Interviewer: F166 catches the eye on this target: a bulky aromatic in a loop, beside L165 and just ahead of a strand. The target is the Late embryogenesis abundant protein LEA-2 subgroup domain-containing protein from Mixia osmundae, and the binder is a 65-residue minibinder. Here are the sequences we start from.

Target: MKTAVLAFAALAGLASAAPAPAASKSLAAPNSKSGVAALIGQLKLIDNITVTIPVDTAPTDNLVEASFFVTNGLPNLGLYAETIQFNSLRVSASVNKTVYASFSYTFKPPLQVPGGKTVSSPTIPNVLLTQGFDNSLALLDAFGGPQGYLDLATTASLTVKSSLLFGIIQAPITVTLPYNQKNVTTFFNFE

Starting binder: DILQDFADFLKEVVKERKIPGLDVDISVENKDGEPVLSFTFASQKSFDLMAEIMEEAEDEYLELQ

Modelled complex:
């Protein structure tokens, strides 16, 4: 019985693309196809960020809002699709290794992302501009448009349900995992 | 409590094997009245290394029962 290995393999699909095809196995996936699908899913954990900049207050308090899409890259197998529950995220967003924004957010209720699905995050308030508003605005000017690209260093708390010890235990497994993404598409919206 | 006993076993496996790069904290937490097996990984590499040994660790635990 391979169910604990499956739960870890599912989360490994979010964490990394391995060059060797033998490293991860998905219970649901026919065997070797998981390499490319897992890579794509891992590269799109957080995507299409919209940063909303309240022009009346952000210059003073250095706070903005964010929303984004979350994708579970695991295969969707209909009624048996593995759902990943996102409990919380801690995110630092950077350009050229300089952090320009950070936030921590706990989902209430936890964000449910079925296998193979993309869901919208709620609006994340109080995203701190760690370099300040003026330096962040200069960065936007350097991008030359309403769109930019951020590198994300994320620590995610995730839960999946798993069957352990060949079915003797059925318990939720929670994993806290650092996860890095490069060049995440970000749109800037002034209000 | 078999979940806690298994968690304690996993801690010992990690300690005994001394796998370079595997840095993980393992605990059983109570979340809304439900026991949860919790892993906190220092890195993506730590997660991958733990995933590689989990099946063997489960087999070893059951052989000792």
């Amino acid at each position: 019985m391979k169910t604990a290995v499956l739960a870890f393999a599912a989360l490994a699909g979010l964490a990394s693309a391995a060059p060797a095809p033998a490293a991860s196995k998905s219970l649901a996936a026919p065997n070797s196809k998981s390499g490319v699908a897992a890579l794509i899913g891992q590269l799109k954990l957080i995507d299409n960020i919209t940063v909303t900049i309240p022009v009346d207050t952000a210059p003073t308090d250095n706070l903005v809002e964010a929303s984004f899409f979350v994708t579970n890259g695991l295969p969707n197998l209909g009624l048996y699709a593995e759902t990943i529950q996102f409990n919380s995220l801690r995110v630092s967003a950077s350009v050229n290794k300089t952090v320009y924004a950070s936030f921590s957010y706990t989902f209430k209720p936890p964000l449910q992302v079925p296998g193979g699905k993309t869901v919208s995050s709620p609006t994340i308030p109080n995203v701190l501009l760690t370099q300040g508003f003026d330096n962040s605005l200069a960065l936007l000017d350097a991008f030359g448009g309403p769109q930019g690209y951020l590198d994300l260093a994320t620590t995610a708390s995730l839960t999946v349900k798993s069957s352990l010890l060949f079915g003797i235990i059925q318990a939720p497994i929670t994993v806290t995992l650092p996860y890095n993404q490069k060049n995440v598409t970000t749109f800037f919206n002034f209000e | 409590d078999i979940l806690q006993d298994f968690a304690d076993f996993l801690k010992e496996v990690v300690k005994e094997r001394k796998i370079p790069g595997l840095d993980v904290d393992i605990s059983v937490e109570n979340k809304d009245g439900e026991p949860v097996l919790s892993f906190t990984f220092a890195s993506q590499k730590s997660f991958d290394l733990m995933a590689e040994i989990m099946e063997e660790a489960e087999d070893e635990y059951l052989e000792l029962q």

How does the binder sit there?

Designer: Its second strand, around L37 to F41, lines up with the target's strand from P172 to T176 and shares backbone hydrogen bonds with it. Its first helix leans on the target's L164, L165, I169 and A171. Its second helix runs past F8, Y179, L165 and F166. Remember that these structures and binding outcomes all come from computation; none has been measured.

Interviewer: Assume Y to F at position 61, late in the binder's second helix, is introduced. Is binding to the target predicted to drop?

Designer: No, it's predicted to stay level, so the parent is unchanged. The binder's Y61 rests against the target's L165, and F61 does the same. The hydroxyl probably matters little here, since the ring alone keeps the contact.

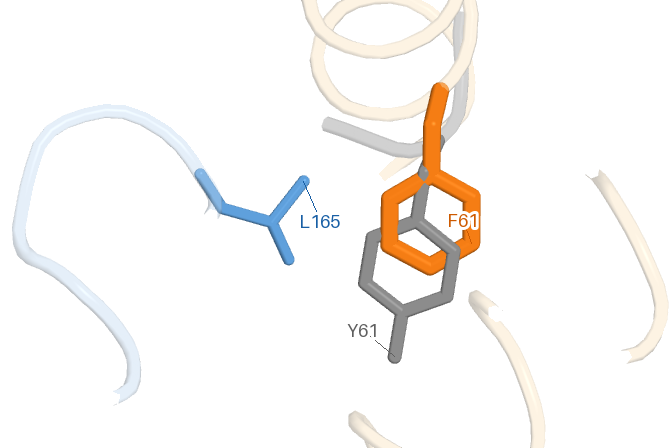
Close-up of Y to F at position 61, with the old side chain gray, the new one orange and the target's L165 blue. In every panel, a dashed line is a polar contact in that particular model; a bond that most other predictions lack is treated as absent in the text.

Interviewer: Next, three substitutions together: L to N at position 37 in the second strand, plus D to E at 48 and Y to F at 61 in the second helix. Does the set improve binding to the target?

Designer: No, predicted binding is far worse, and the parent stays. In the parent, the backbone of L37 hydrogen-bonds with the target's P172 and T174, D48 has no lasting contact, and Y61 meets L165. The candidate has no reliable placement, so there are no new contacts to read. Y to F at 61 is neutral alone, which leaves the other two under suspicion, but nothing separates them.

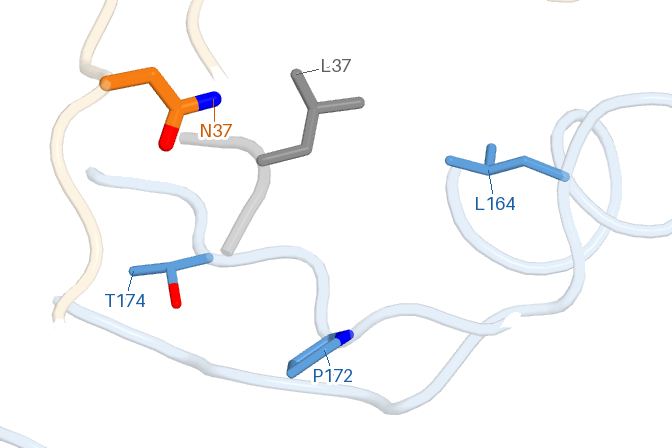
Close-up of L to N at position 37, the variant laid onto the earlier design's pose, with the target's L164, P172 and T174.

Interviewer: Now A to V at position 42, in the loop after the strand, with E to Q at 58 and Y to L at 61. Is this variant worse at binding the target than the parent?

Designer: Yes, it is predicted to be much worse, and it is dropped. The binder shifts. E58 gives up its contacts with the target's A4 and L165, including a hydrogen bond to L165's backbone, and Q58 meets F166 instead. L61 only grazes I168, while V42 brushes P178 just as A42 does. Losing much of the grip on L165 may explain the fall, though the three changes can't be told apart.

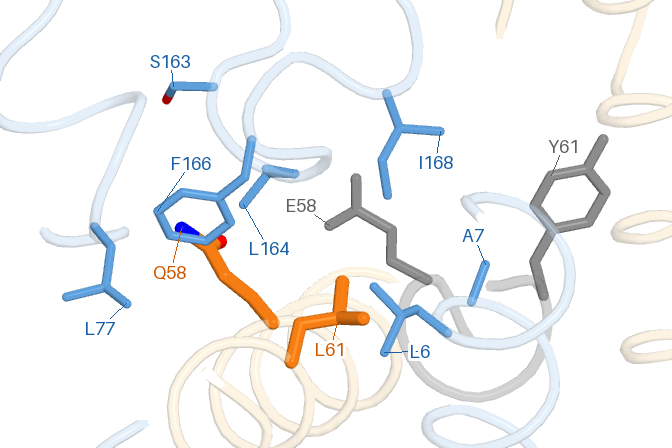
Close-up of E to Q at position 58 and Y to L at position 61, the old binder laid onto the new pose, with target residues including L164, F166 and I168.

Interviewer: State whether F to L at position 39, mid-strand, is favourable or unfavourable for binding.

Designer: Neither; it looks neutral in the predictions, and the parent keeps F39. Both side chains lie against the target's I173, and both residues keep their backbone hydrogen bonds with T174 and T176. Either one is greasy enough to suit isoleucine, it seems.

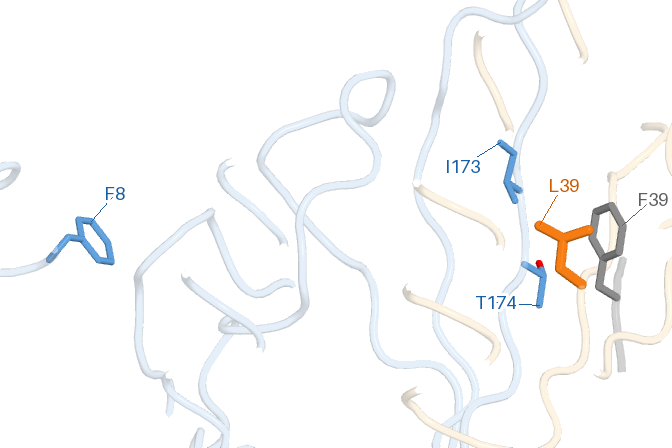
Close-up of F to L at position 39, with the target's F8, I173 and T174.

Interviewer: Assume that same position goes from F to R. Is binding to the target predicted to drop?

Designer: Yes, and by a lot, so the parent stands. The prediction finds no dependable pose for R39. A likely reason is charge: leucine can replace phenylalanine beside the target's nonpolar I173, but arginine brings a positive charge there.

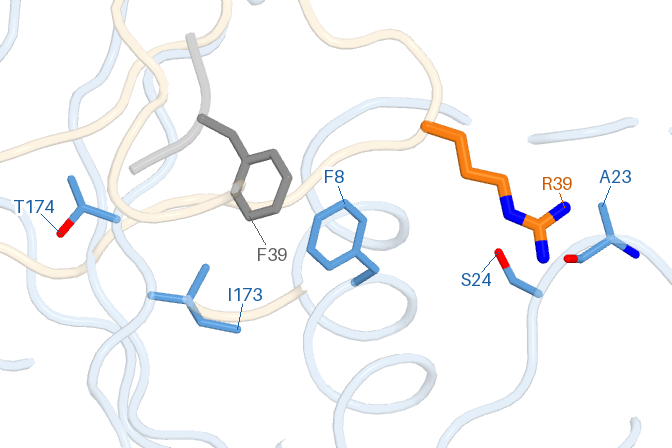
Close-up of F to R at position 39, the variant laid onto the earlier design's pose, with target residues including F8, I173 and T174.

Interviewer: Another set: E to F at position 34 and F to Y at 41 in the second strand, with F to I at 47 in the second helix. Does it improve binding to the target?

Designer: No, it makes predicted binding worse, and the parent is kept. F34 loses E34's contact with the target's P172. Y41 holds on to V175 and the backbone hydrogen bonding with T176. F47 touches F8, A12, V175 and L177, whereas I47 reaches only L177. The smaller side chain at 47 probably covers less of the greasy surface, but the binder also shifts, so the blame stays shared.

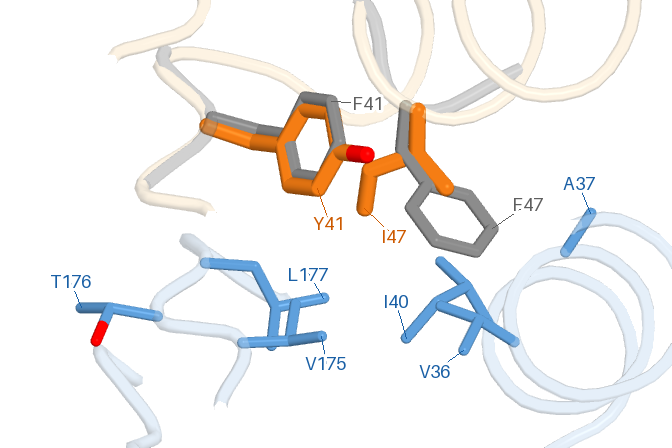
Close-up of F to I at position 47 and F to Y at position 41, the old binder laid onto the new pose, with target residues including V175, T176 and L177.

Interviewer: D to Y at position 48, near the start of the second helix. Is it worse at binding the target than the parent?

Designer: No, it is predicted to be better, and it becomes the new parent. D48 has no lasting contact with the target. Y48 lies against A12, A15 and S16, and its side chain hydrogen-bonds to their backbone. As the only change, it earns the credit: tyrosine probably helps by offering both a ring and a polar hydroxyl.

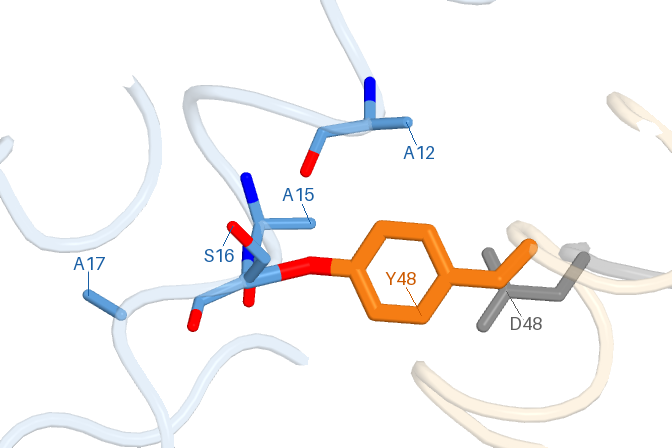
Close-up of D to Y at position 48, with the target's A12, A15, S16 and A17.

Interviewer: With Y48 in place, state whether E to I at position 58 is favourable or unfavourable for binding.

Designer: Neither; binding is predicted to be about the same, so E58 stays. I58 loses the side-chain hydrogen bond to L165's backbone and the contact with F166, but still rests on L165. The pose shifts, and the binder's S38 gains a hydrogen bond to the target's T174. Nonpolar contact with L165 may make up for the lost polar one.

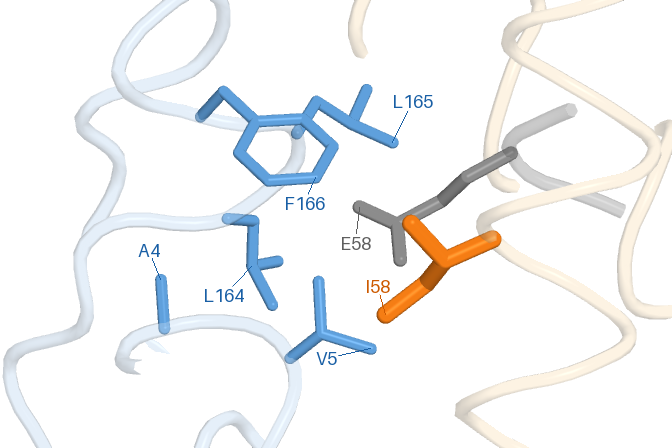
Close-up of E to I at position 58, with target residues including L164, L165 and F166.

Interviewer: Assume S to F at position 43, in the loop leading into the second helix. Is binding to the target predicted to drop?

Designer: Yes, sharply, and the parent remains. S43 only skims the target's L177 and P178, and with F43 no trustworthy pose emerges. The ring may simply be too bulky for this spot.

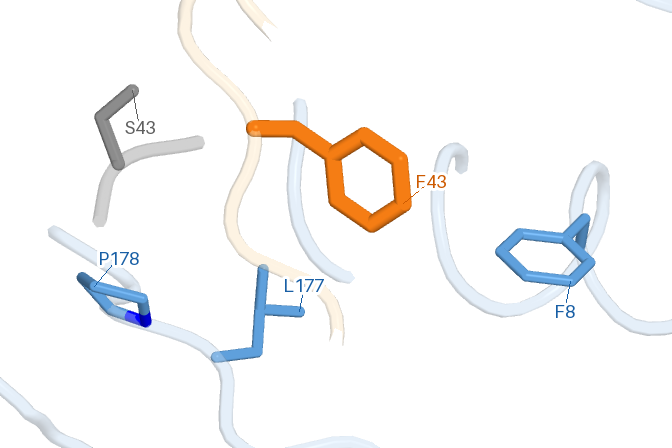
Close-up of S to F at position 43, the variant laid onto the earlier design's pose, with the target's F8, L177 and P178.

Interviewer: One residue along, does Q to E at position 44 improve binding to the target?

Designer: No, it's predicted to be roughly neutral, and Q44 is retained. The side chain of Q44 hydrogen-bonds to the backbone of the target's A15 and N180, and also touches Y179. E44 loses those hydrogen bonds, keeps Y179 and reaches I40. The retained contact with Y179 may be what matters more.

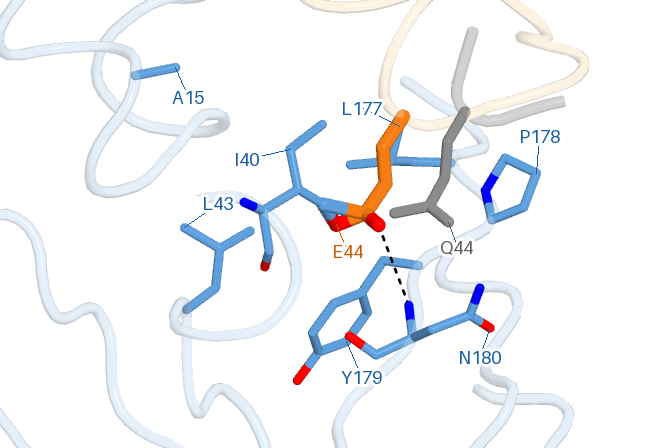
Close-up of Q to E at position 44, with target residues including A15, I40, Y179 and N180.

Interviewer: Then F to L at position 41, E to P at 55 and Y to F at 61, all at once. Is this variant worse at binding the target than the parent?

Designer: Yes, it is predicted to be far worse, and it goes no further. F41 sits on the target's F8 and V175 and pairs through its backbone with T176; E55 touches K2, V5 and F166; Y61 meets L165. The candidate has no reliable pose. Proline tends to break helices, and position 55 is inside one, so it is a suspect, but F to L at 41 isn't cleared.

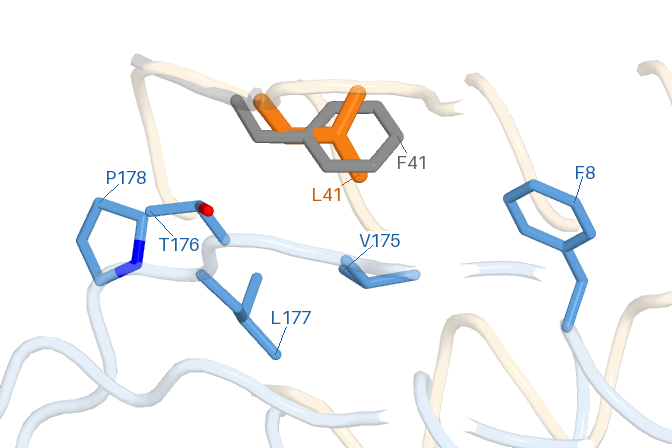
Close-up of F to L at position 41, the variant laid onto the earlier design's pose, with target residues including F8, V175 and T176.

Interviewer: State whether E to Y at position 55, on its own, is favourable or unfavourable for binding.

Designer: Neither; predicted binding holds level, and E55 stays in the parent. Y55 gives up E55's contact with F166 but keeps V5, and its backbone hydrogen-bonds to the target's K2. The ring probably finds enough nonpolar contact on V5 to offset what is lost.

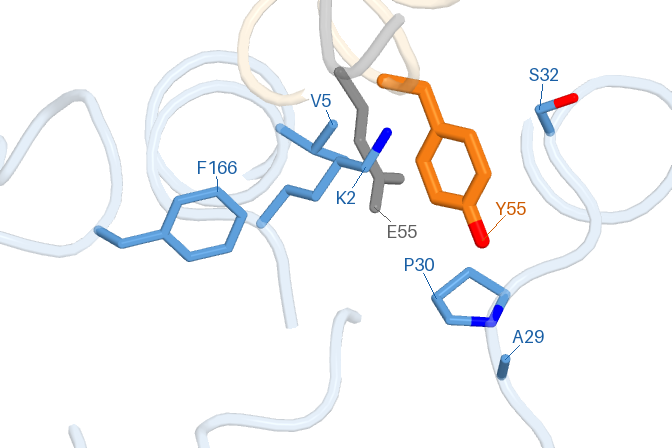
Close-up of E to Y at position 55, with target residues including K2, V5 and F166.

Interviewer: Back to the loop. Assume S to Q at position 43. Is binding to the target predicted to drop?

Designer: No, it's predicted to stay level, and S43 is kept. Q43 merely brushes P178, much as S43 does. A longer polar side chain seems acceptable where the aromatic ring is not.

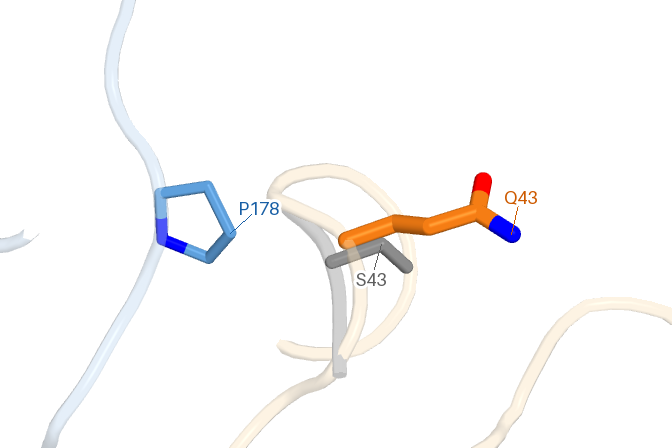
Close-up of S to Q at position 43, with the target's P178.

Interviewer: Does the trio of F to P at position 41, Q to E at 44 and E to P at 55 improve binding to the target?

Designer: No, predicted binding is far worse, and the parent holds. The pose can't be trusted, so the parent's contacts at F8, V175, T176 and Y179 have no readable replacement. Q to E at 44 is neutral alone. Proline can't donate a backbone hydrogen bond, which suits neither a paired strand nor a helix, but the two prolines can't be judged separately.

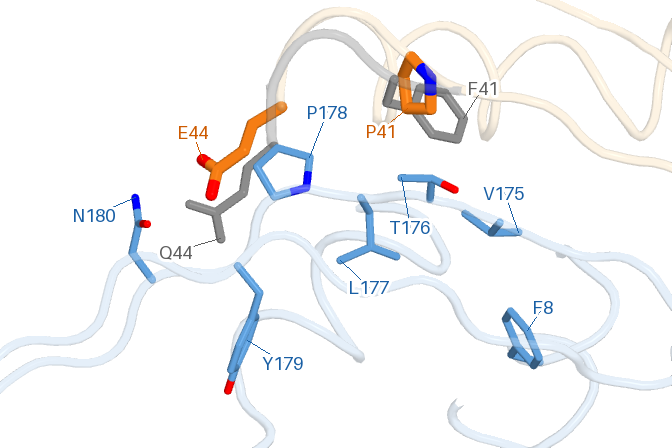
Close-up of Q to E at position 44 and F to P at position 41, with target residues including F8, V175, T176 and Y179.

Interviewer: Now K to I at position 31 in the first strand, with M to F at 54 and D to V at 59 in the second helix. Is this variant worse at binding the target than the parent?

Designer: No, it is predicted to be better, and all three substitutions carry forward in a new parent. I31, like K31, has only glancing contact. M54 leans on F8, while F54 meets L77 and L164. V59 stays against F166, as D59 does, but without the charge. The pose shifts too, bringing the binder's F39 onto L77 and F47 onto P75. More nonpolar contact probably helps, though the gain belongs to the set.

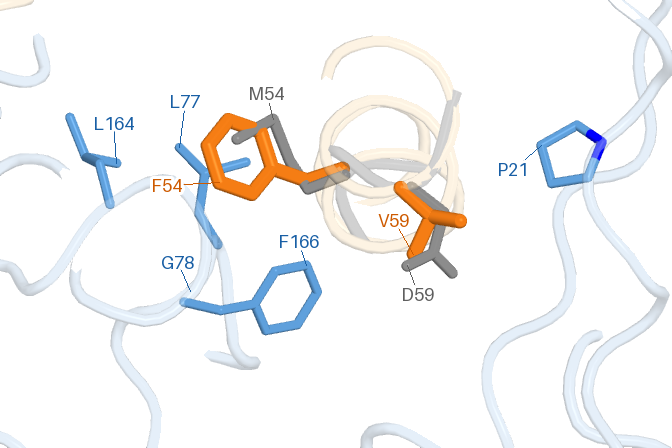
Close-up of M to F at position 54 and D to V at position 59, the old binder laid onto the new pose, with target residues including L77, L164 and F166.

Interviewer: State whether E to S at position 12, R to E at 17 and E to R at 52 are, together, favourable or unfavourable for binding.

Designer: Unfavourable, by a wide margin in the predictions, so the parent stays. In the first helix, position 12 is free of the target before and after, while E17 gains T3 and A4. In the second, R52 loses E52's contact with V36. The pose shifts, F54 leaves L164, and E58 loses its hydrogen bond to L165's backbone. Two charge reversals may contribute, but the contacts don't show which change does the damage.

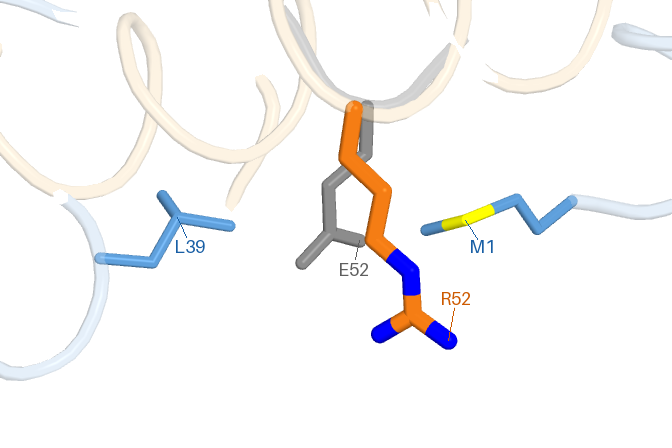
Close-up of E to R at position 52, the old binder laid onto the new pose, with the target's M1 and L39.

Interviewer: Assume L to W at position 3, near the start of the first helix. Is binding to the target predicted to drop?

Designer: Yes, by a large margin, and the parent is kept. W3 still touches the target's I169 and A171, exactly as L3 does. But the pose shifts: L37 loses its backbone hydrogen bond with P172, Q44 loses its own with P178, and F39 leaves L77. Tryptophan's extra bulk probably pushes the binder out of register.

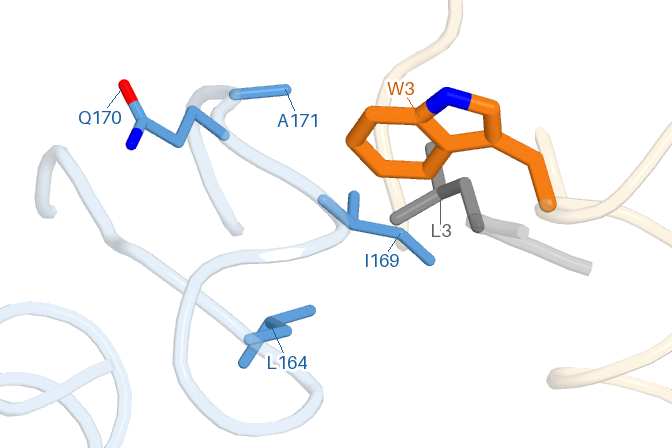
Close-up of L to W at position 3, with the target's L164, I169, Q170 and A171.

Interviewer: So which design finishes on top?

Designer: The one carrying Y48, I31, F54 and V59, predicted to bind far better than the start.

Final binder: DILQDFADFLKEVVKERKIPGLDVDISVENIDGEPVLSFTFASQKSFYLMAEIFEEAEVEYLELQ

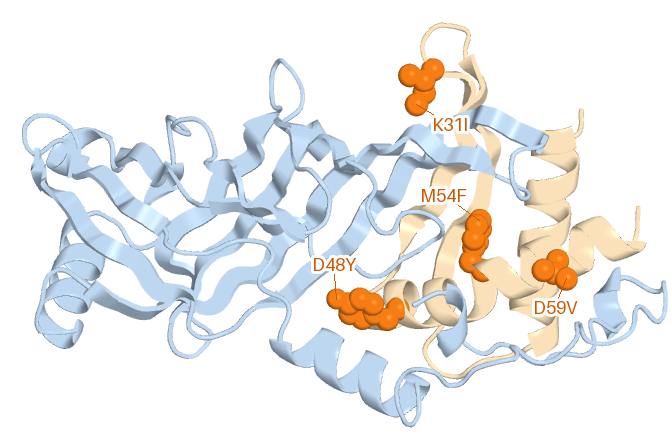
The whole final complex, target pale blue and binder pale orange, with the side chains that differ from the start as orange spheres.

Interviewer: What does this target want from a binder?

Designer: The predictions favor a strand that pairs with the target's P172 to T176, with nonpolar side chains facing it. Position 39 accepts phenylalanine or leucine but not arginine. Phenylalanine at 41 and 47 is the safer choice, though their replacements are only seen in mixed sets. Leucine suits position 3, where tryptophan is too much.

On the second helix, tyrosine at 48 is the clearest single gain. In the final pose it lies against V36, I40, L43 and P75, so its partners can change. Phenylalanine at 54 and valine at 59 suit the greasy patch of L77, L164 and F166, but they arrive together with isoleucine at 31, so their shares are unknown.

Some positions are forgiving when changed alone: 44 takes glutamine or glutamate, 55 glutamate or tyrosine, 58 glutamate or isoleucine, and 61 tyrosine or phenylalanine. Position 43 takes serine or glutamine, but not phenylalanine.

Avoid a charge facing I173 and oversized rings at 3 and 43. Be wary of proline at 55, which appears in two sets that fail badly, and of reversing charges at 17 and 52, though neither warning is isolated.